The starting design was a nanobody directed against a bacterial ribosomal subunit interface protein. All structures and outcomes described here came from computational prediction, and none was measured experimentally. Residues are numbered sequentially along each chain, not by an antibody scheme.

Target sequence: MRWQMMFDRVATTGDIKEKFAKKFAGLETYLGRMKDKIGVGFVTLSRGERWGYKVKTMMRLPGKEIVAEGKSETLLSAMDETYNKVSREIRQYLERIREKRKR

Starting nanobody sequence: QVQLVESGGGLVQPGGSLRLSCVDSRSISSALAMNWYRQAPGKERELVAALLSPRFTQYADSVKGRFTISRDNAKNTVYLQMRDLKPEDTAVYYCNLIYGRSEDYDPWGQGTQVTVSS

Predicted starting complex, target first:
Amino acid sequence: MRWQMMFDRVATTGDIKEKFAKKFAGLETYLGRMKDKIGVGFVTLSRGERWGYKVKTMMRLPGKEIVAEGKSETLLSAMDETYNKVSREIRQYLERIREKRKR
Amino acid sequence: QVQLVESGGGLVQPGGSLRLSCVDSRSISSALAMNWYRQAPGKERELVAALLSPRFTQYADSVKGRFTISRDNAKNTVYLQMRDLKPEDTAVYYCNLIYGRSEDYDPWGQGTQVTVSS
């Protein structure tokens, strides 16, 4: 799957892009065979309204739309919060699919 | 053979409007995402608008409230409606449609030039 990144008032460095790419590529591990059915995800990196940073992720799974957001004093910590939320949503989604297969 | 063509660019005054069109030889109803990028001279290509589904759109902060991405499946066309254009919007605009996981399916077109000048 492919990740599109949008930067809003946040410095764009190769180190930041690489760290985000590695972290979000790890989401494909949770998806297993499902990763072939998901074409694209979106990540927006921005400054918070009054302080810190915000990382928002949007992705579409068959029958599910995941939108998650993390906020922190650092961009990397906001990324970690968002990653954890998305990972949980993916695991919950996969669990529901397994239950449907059991009938 | 994939054929993707952007059109609708031109020279406009500040505050003016343009609607860009993107036509693809493939059926856009099958697309997973529909994107508009722009590239000014000497700068990197940047994503300005994205449509993932009817309820999920993203815009760069610099264009929020001024640009609207949309599609017409019957005409097999993706649009970018641009209003309140500013000199800083001057760029070549590219449409990019994503149909699968491989970038091999998503070639870039030639783009359409938008110039905002008095």
């Amino acid at each position: 799957m492919r990740w599109q990144m949008m930067f809003d008032r946040v410095a764009t460095t190769g180190d930041i892009k690489e760290k985000f790419a590695k972290k979000f590529a790890g989401l494909e591990t949770y998806l297993g065979r499902m990763k072939d059915k998901i074409g694209v995800g979106f990540v927006t990196l921005s400054r918070g309204e009054r302080w810190g940073y915000k990382v928002k992720t949007m992705m579409r799974l068959p029958g599910k739309e995941i939108v998650a957001e993390g906020k922190s004093e650092t961009l990397l910590s906001a990324m970690d919060e968002t990653y954890n939320k998305v990972s949980r949503e993916i695991r919950q989604y996969l669990e529901r699919i397994r239950e449907k297969r059991k009938r | 053979q994939v054929q993707l063509v952007e059109s609708g660019g031109g020279l406009v005054q500040p505050g003016g409007s343009l609607r860009l069109s993107c036509v693809d030889s493939r059926s856009i109803s099958s697309a997973l995402a529909m994107n508009w990028y722009r590239q000014a001279p000497g700068k990197e290509r940047e994503l300005v608008a994205a449509l993932l589904s009817p309820r999920f759109t993203q815009y760069a902060d610099s264009v929020k409230g001024r640009f609207t991405i949309s599609r017409d499946n019957a005409k097999n066309t993706v649009y970018l409606q641009m209003r309140d254009l500013k000199p800083e919007d001057t760029a070549v605009y590219y449409c990019n449609l994503i149909y699968g996981r491989s970038e091999d399916y998503d070639p870039w077109g030639q783009g359409t030039q938008v110039t905002v000048s008095s």

The nanobody lay across the target's β-strands. A33 in CDR1 and A50, L52 and F56 in CDR2 formed a nonpolar patch, the first three meeting target F42 and the last reaching target M58, E65 and V67. Nearby, binder Q58 hydrogen-bonded to target T44, framework L47 rested on target Q4 and M6, and framework D61 paired with target R9. In CDR3, I98, E103 and D106 gathered around target R2, while R101 reached target D36. Each variant was compared with its parent, the best design up to that point.

G to D at position 100, in CDR3, left predicted binding unchanged. Like the glycine, the aspartate only grazed target R2. Binder D106 lost its salt bridge to that arginine while Y105 came against it, so the added charge brought no new pairing.

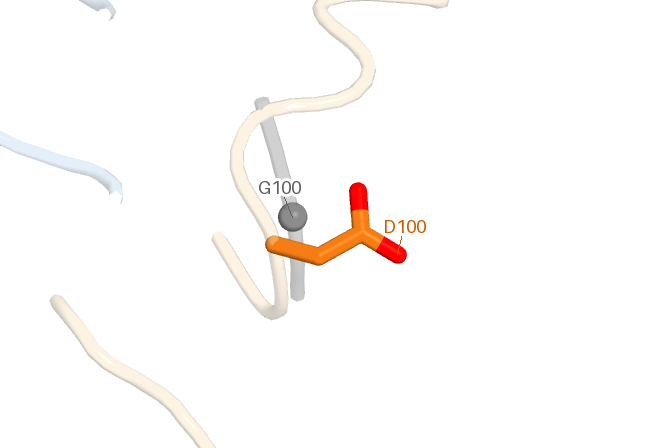
G to D at position 100, with no target residue close enough to draw; in close-ups, old side chains are gray, new ones orange and target residues blue. Throughout, dashed lines are the polar contacts of just the one model drawn; the description keeps to bonds found in a majority of the models.

I to E at position 98 with R to H at position 101 scored below the parent. The isoleucine had lain against target R2, and the arginine had hydrogen-bonded to the backbone of target D36. The variant could not be placed reliably, leaving its contacts and each mutation's share unknown.

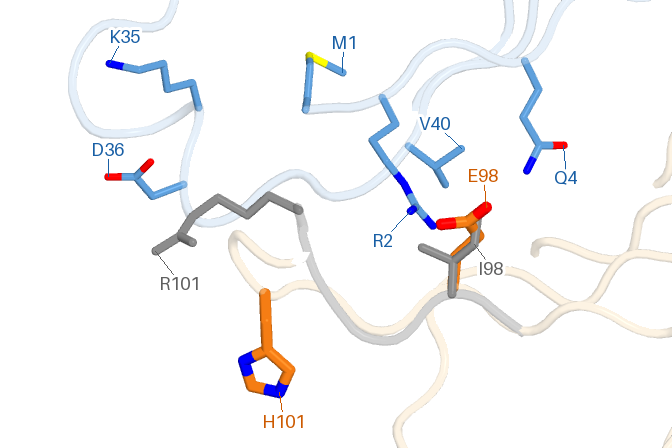
I to E at 98 and R to H at 101, overlaid on the parent's pose near target R2, Q4 and D36.

Q to K at position 58 and Y to L at position 59, both in CDR2, made no appreciable difference to predicted binding. The lysine gave up the hydrogen bond to target T44 and lay against target F42, near the like charge of target K56. Position 59 remained marginal. A new contact between binder L47 and target F42 may have offset the loss.

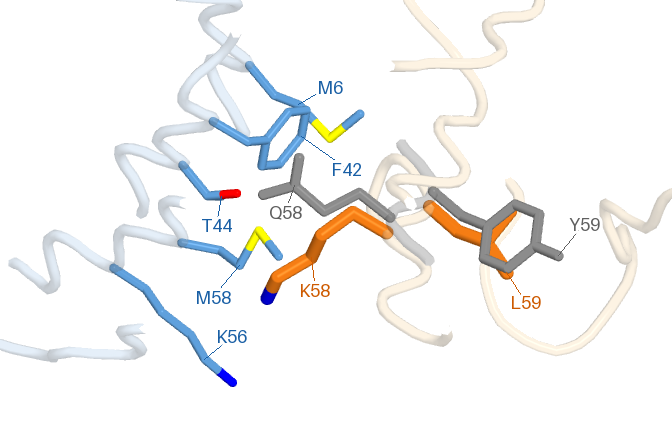
Q to K at 58 and Y to L at 59, with target M6, F42, T44 and K56.

I to D at position 98 with E to D at position 103 was expected to hurt binding. Both original residues had touched target R2. Shorter acidic side chains might have reached it less well, but no dependable pose emerged to support that reading.

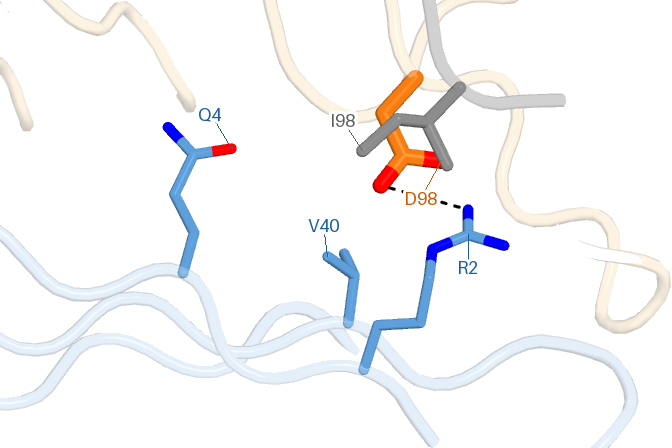
I to D at 98, with target R2, Q4 and V40.

With D to T at position 106, predicted binding held level. The salt bridge to target R2 disappeared and the threonine found no lasting partner, suggesting that this ion pair contributed little.

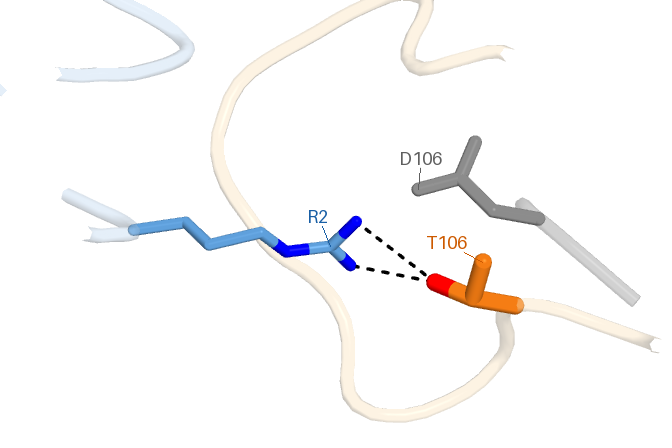
D to T at 106, with target R2.

I to Y at position 98, together with E to D at position 103, reduced predicted binding. The variant had no trustworthy pose to show what replaced the contacts with target R2. Because aspartate 103 had appeared in the earlier weakened pair too, the tyrosine could not be singled out.

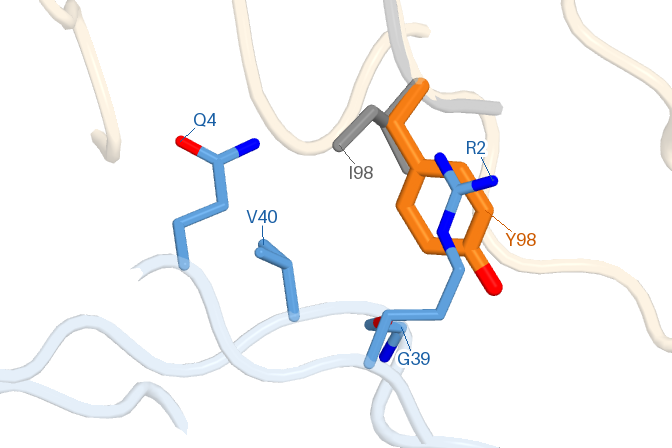
I to Y at 98, overlaid on the parent's pose near target R2, Q4 and V40.

N to G at position 35, in CDR1, and S to G at position 102, in CDR3, scored about level with the parent. Position 35 lost its faint contact with target Q4 and F42. G102 formed a backbone hydrogen bond to target R2, which the serine had only brushed, while binder R101 stopped resting against target D36.

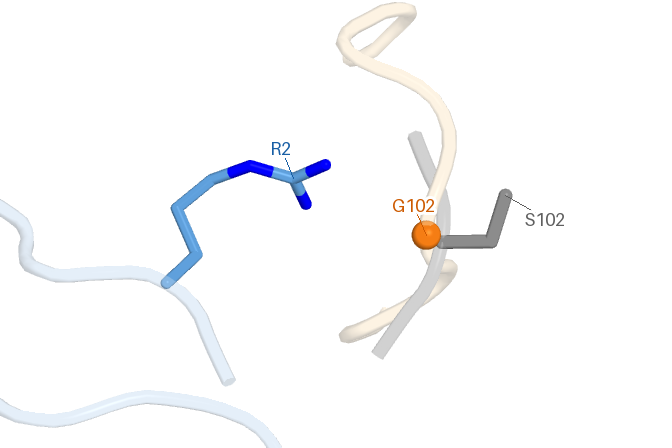
S to G at 102, with target R2.

A to I at position 33 with Q to H at position 58 was expected neither to help nor to hurt. Position 33 moved from target F42 to Q4. The histidine lay against target M6, F42 and T44 without the glutamine's hydrogen bond, apparently an even exchange for the pair as a whole.

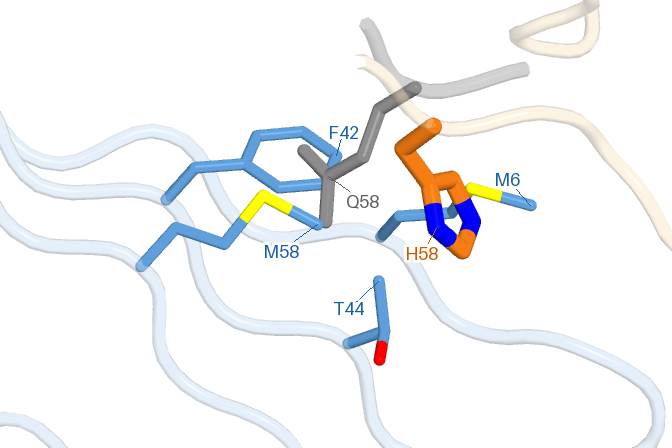
Q to H at 58, with target M6, F42 and T44.

L to A at position 52, in CDR2, was predicted to bind far more tightly. The alanine kept the contact with target F42 and added a backbone hydrogen bond to target R60. Binder F56 now reached F42 too, and binder R55 formed a salt bridge with target E65 and leaned on V67. The leucine had probably held the loop away from the sheet, so removing bulk let its neighbours engage. This variant became the parent.

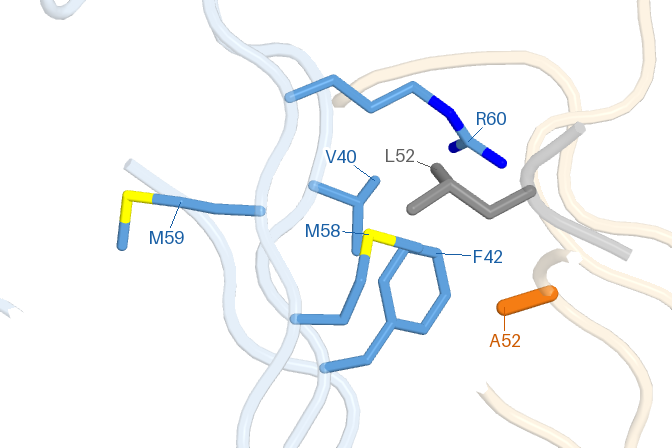
L to A at 52, with target F42, M58 and R60.

I to K at position 98 left predicted binding where it was. In this parent the isoleucine only skimmed target R2, Q4 and V40. The lysine brought a positive charge near R2 at no evident cost, implying that the isoleucine was dispensable here.

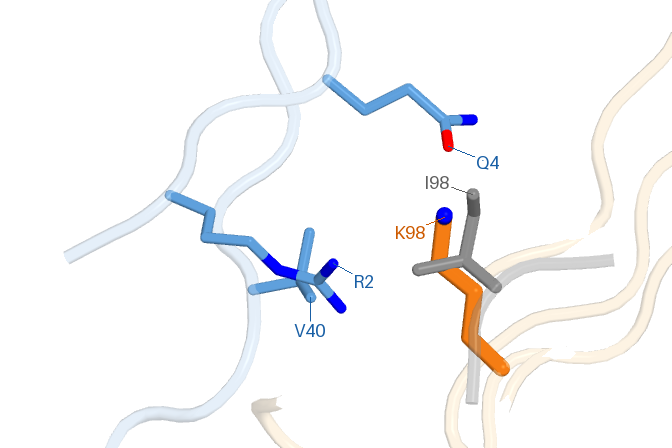
I to K at 98, with target R2, Q4 and V40.

L to W at position 32, in CDR1, with G to N at position 100 improved predicted binding. Where the leucine had met target V40, the tryptophan spread over the target loop at I38 and G39 and made a backbone hydrogen bond to target R60. The asparagine lost a backbone hydrogen bond that the glycine had by then made to target R2. The broad indole ring was the likelier source of the gain, although neither mutation was tested alone. Both were carried forward.

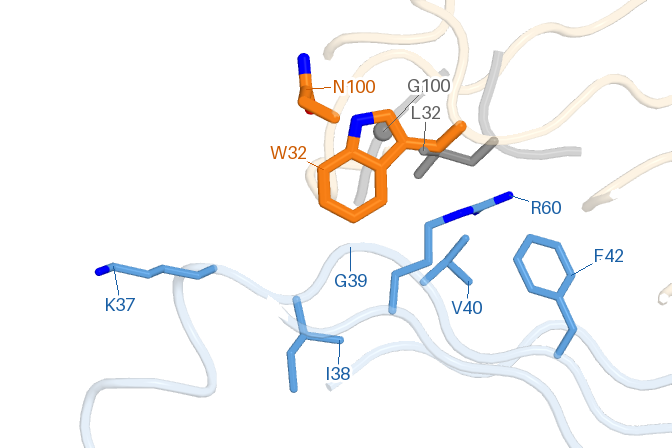
L to W at 32 and G to N at 100, with target I38, G39, V40 and R60.

S to G at position 102 with E to Y at position 103 scored above the parent. G102 again hydrogen-bonded through its backbone to target R2, while the tyrosine traded the glutamate's salt bridge with R2 for a hydrogen bond to the backbone of target D36. Binder W32 gained contact with target F42 and a hydrogen bond to the V40 backbone, and binder Q58 bonded to the backbone of target Q4. These distant gains suggested closer seating overall, and the pair entered the parent.

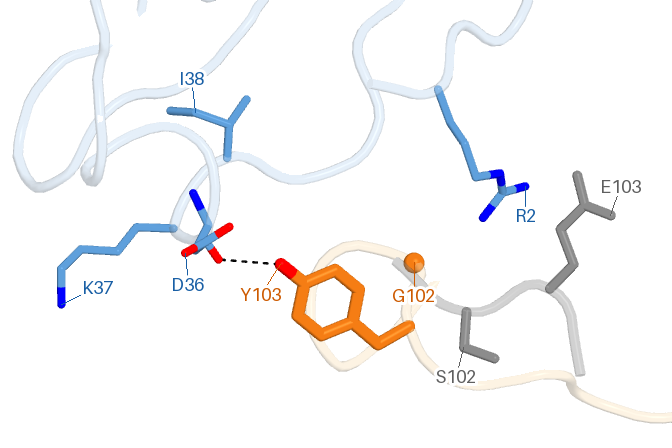
E to Y at 103 and S to G at 102, with the old binder overlaid on the new pose near target R2, D36 and K37.

A to L at position 52 with Y to F at position 103 sharply reduced predicted binding, and no reliable pose was found. The pair restored bulk beside target F42 and removed the hydroxyl that could bond to target D36. The earlier result at position 52 implicated the leucine, though the phenylalanine may have contributed.

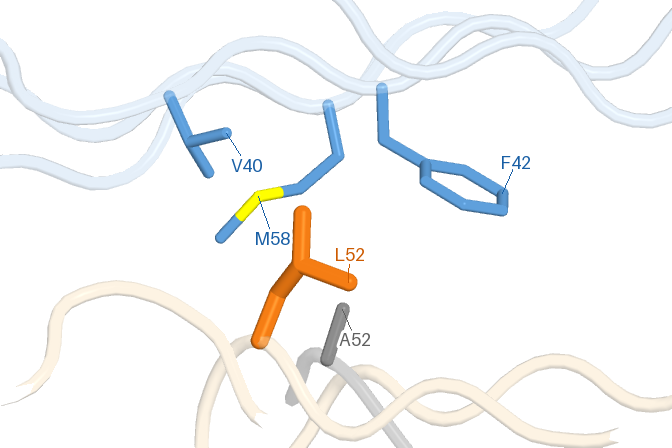
A to L at 52, with target V40, F42 and M58.

Q to F at position 58 and Y to W at position 59 scored far below the parent. The glutamine had by now been hydrogen-bonding to target Q4, V43 and T44. The phenylalanine lay along target M6, F7, D8 and T44 but could not replace those bonds, and the tryptophan made no stable contact. Binder R101 also lost its hold on target G39 and V40. Position 58 had tolerated change earlier, so its richer polar network may have made it more sensitive, or the paired aromatics may have been too bulky.

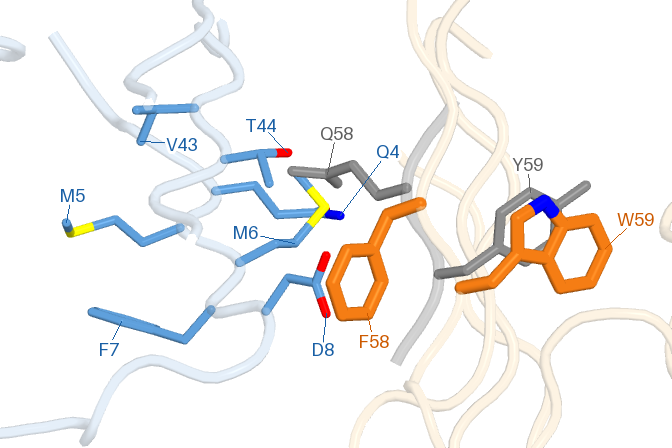
Q to F at 58 and Y to W at 59, with target Q4, M6, V43 and T44.

The variant with Y to E at position 103 was predicted to bind more weakly. The glutamate lost the bond to target D36 and did not recover its old salt bridge. The backbone bonds from binder R101 to target V40 and from binder G102 to target R2 also vanished. This single reversion supported a role for the tyrosine in positioning CDR3.

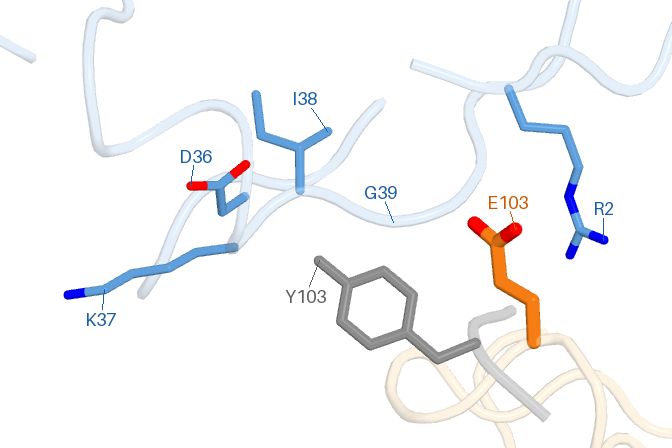
Y to E at 103, with target R2, D36 and K37.

A to L at position 52 with G to N at position 102 was expected to hurt binding greatly. The leucine kept its contacts with target F42 and R60 and added M58, but the asparagine lost the bond to target R2. Binder W32 disengaged from target V40 and F42, and binder R101 lost its V40 backbone bond. Crowding by the leucine was again plausible, but could not be separated from the loss of glycine's flexibility.

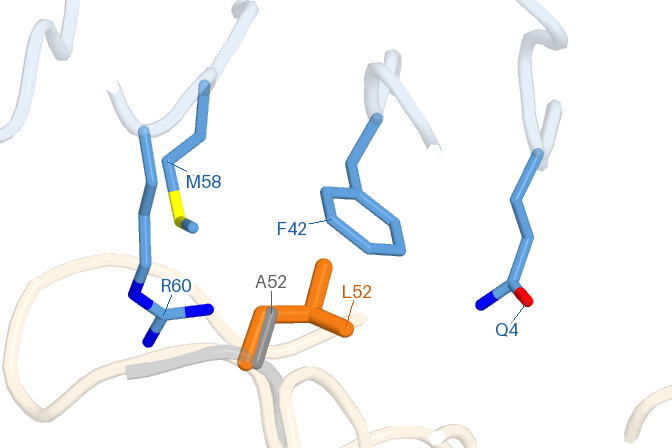
A to L at 52, with target F42, M58 and R60.

After F to V at position 56, in CDR2, predicted binding was greatly reduced. The phenylalanine had covered target F42, V43, K56, T57 and M58. The valine met target F42, M58, M59 and E65 in a shifted pose, and binder W32 lost contacts with target V40, F42 and R60. The large ring thus appeared to hold the nanobody in register on the sheet.

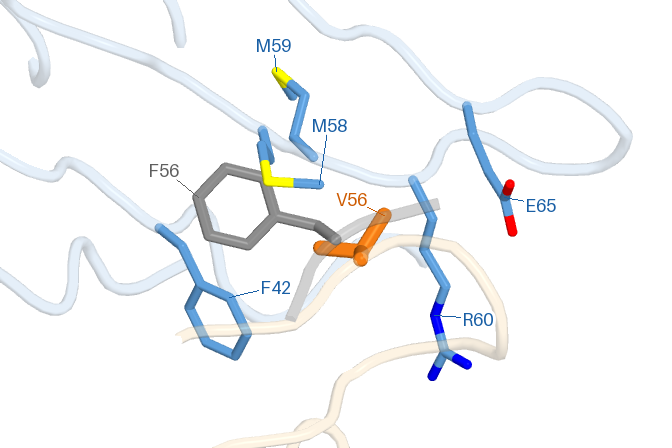
F to V at 56, with the old binder overlaid on the new pose near target F42, M58 and E65.

The best design combined L to W at position 32, L to A at 52, G to N at 100, S to G at 102 and E to Y at 103. It scored far above the starting design, and its interface was predicted with confidence.

Final nanobody sequence: QVQLVESGGGLVQPGGSLRLSCVDSRSISSAWAMNWYRQAPGKERELVAALASPRFTQYADSVKGRFTISRDNAKNTVYLQMRDLKPEDTAVYYCNLIYNRGYDYDPWGQGTQVTVSS

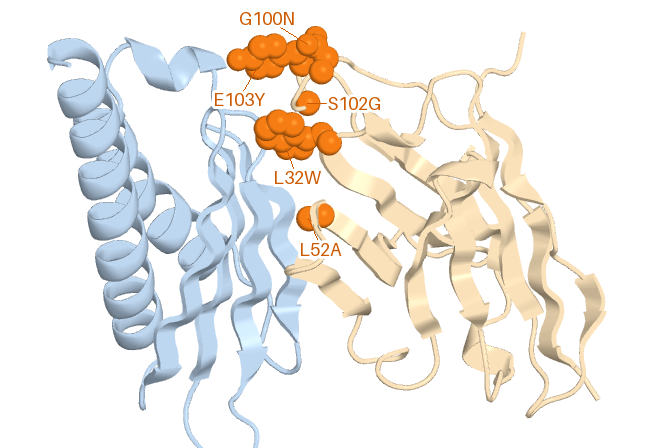
The final complex, with the target pale blue, the binder pale orange and side chains differing from the start as orange spheres.

The predictions favored a close fit around target F42, with a small side chain at binder position 52, a large aromatic at 56 and, less certainly, tryptophan at 32. Around that core they favored binder Q58 bonding to the target's strands, R55 pairing with target E65, and a CDR3 in which R101, G102 and Y103 bonded to the V40 backbone, R2 and the D36 backbone of the target, respectively. Salt bridges to target R2 appeared dispensable. The changes to avoid were leucine at 52, valine at 56, a return to glutamate at 103, and paired bulky aromatics in place of the residues at 58 and 59.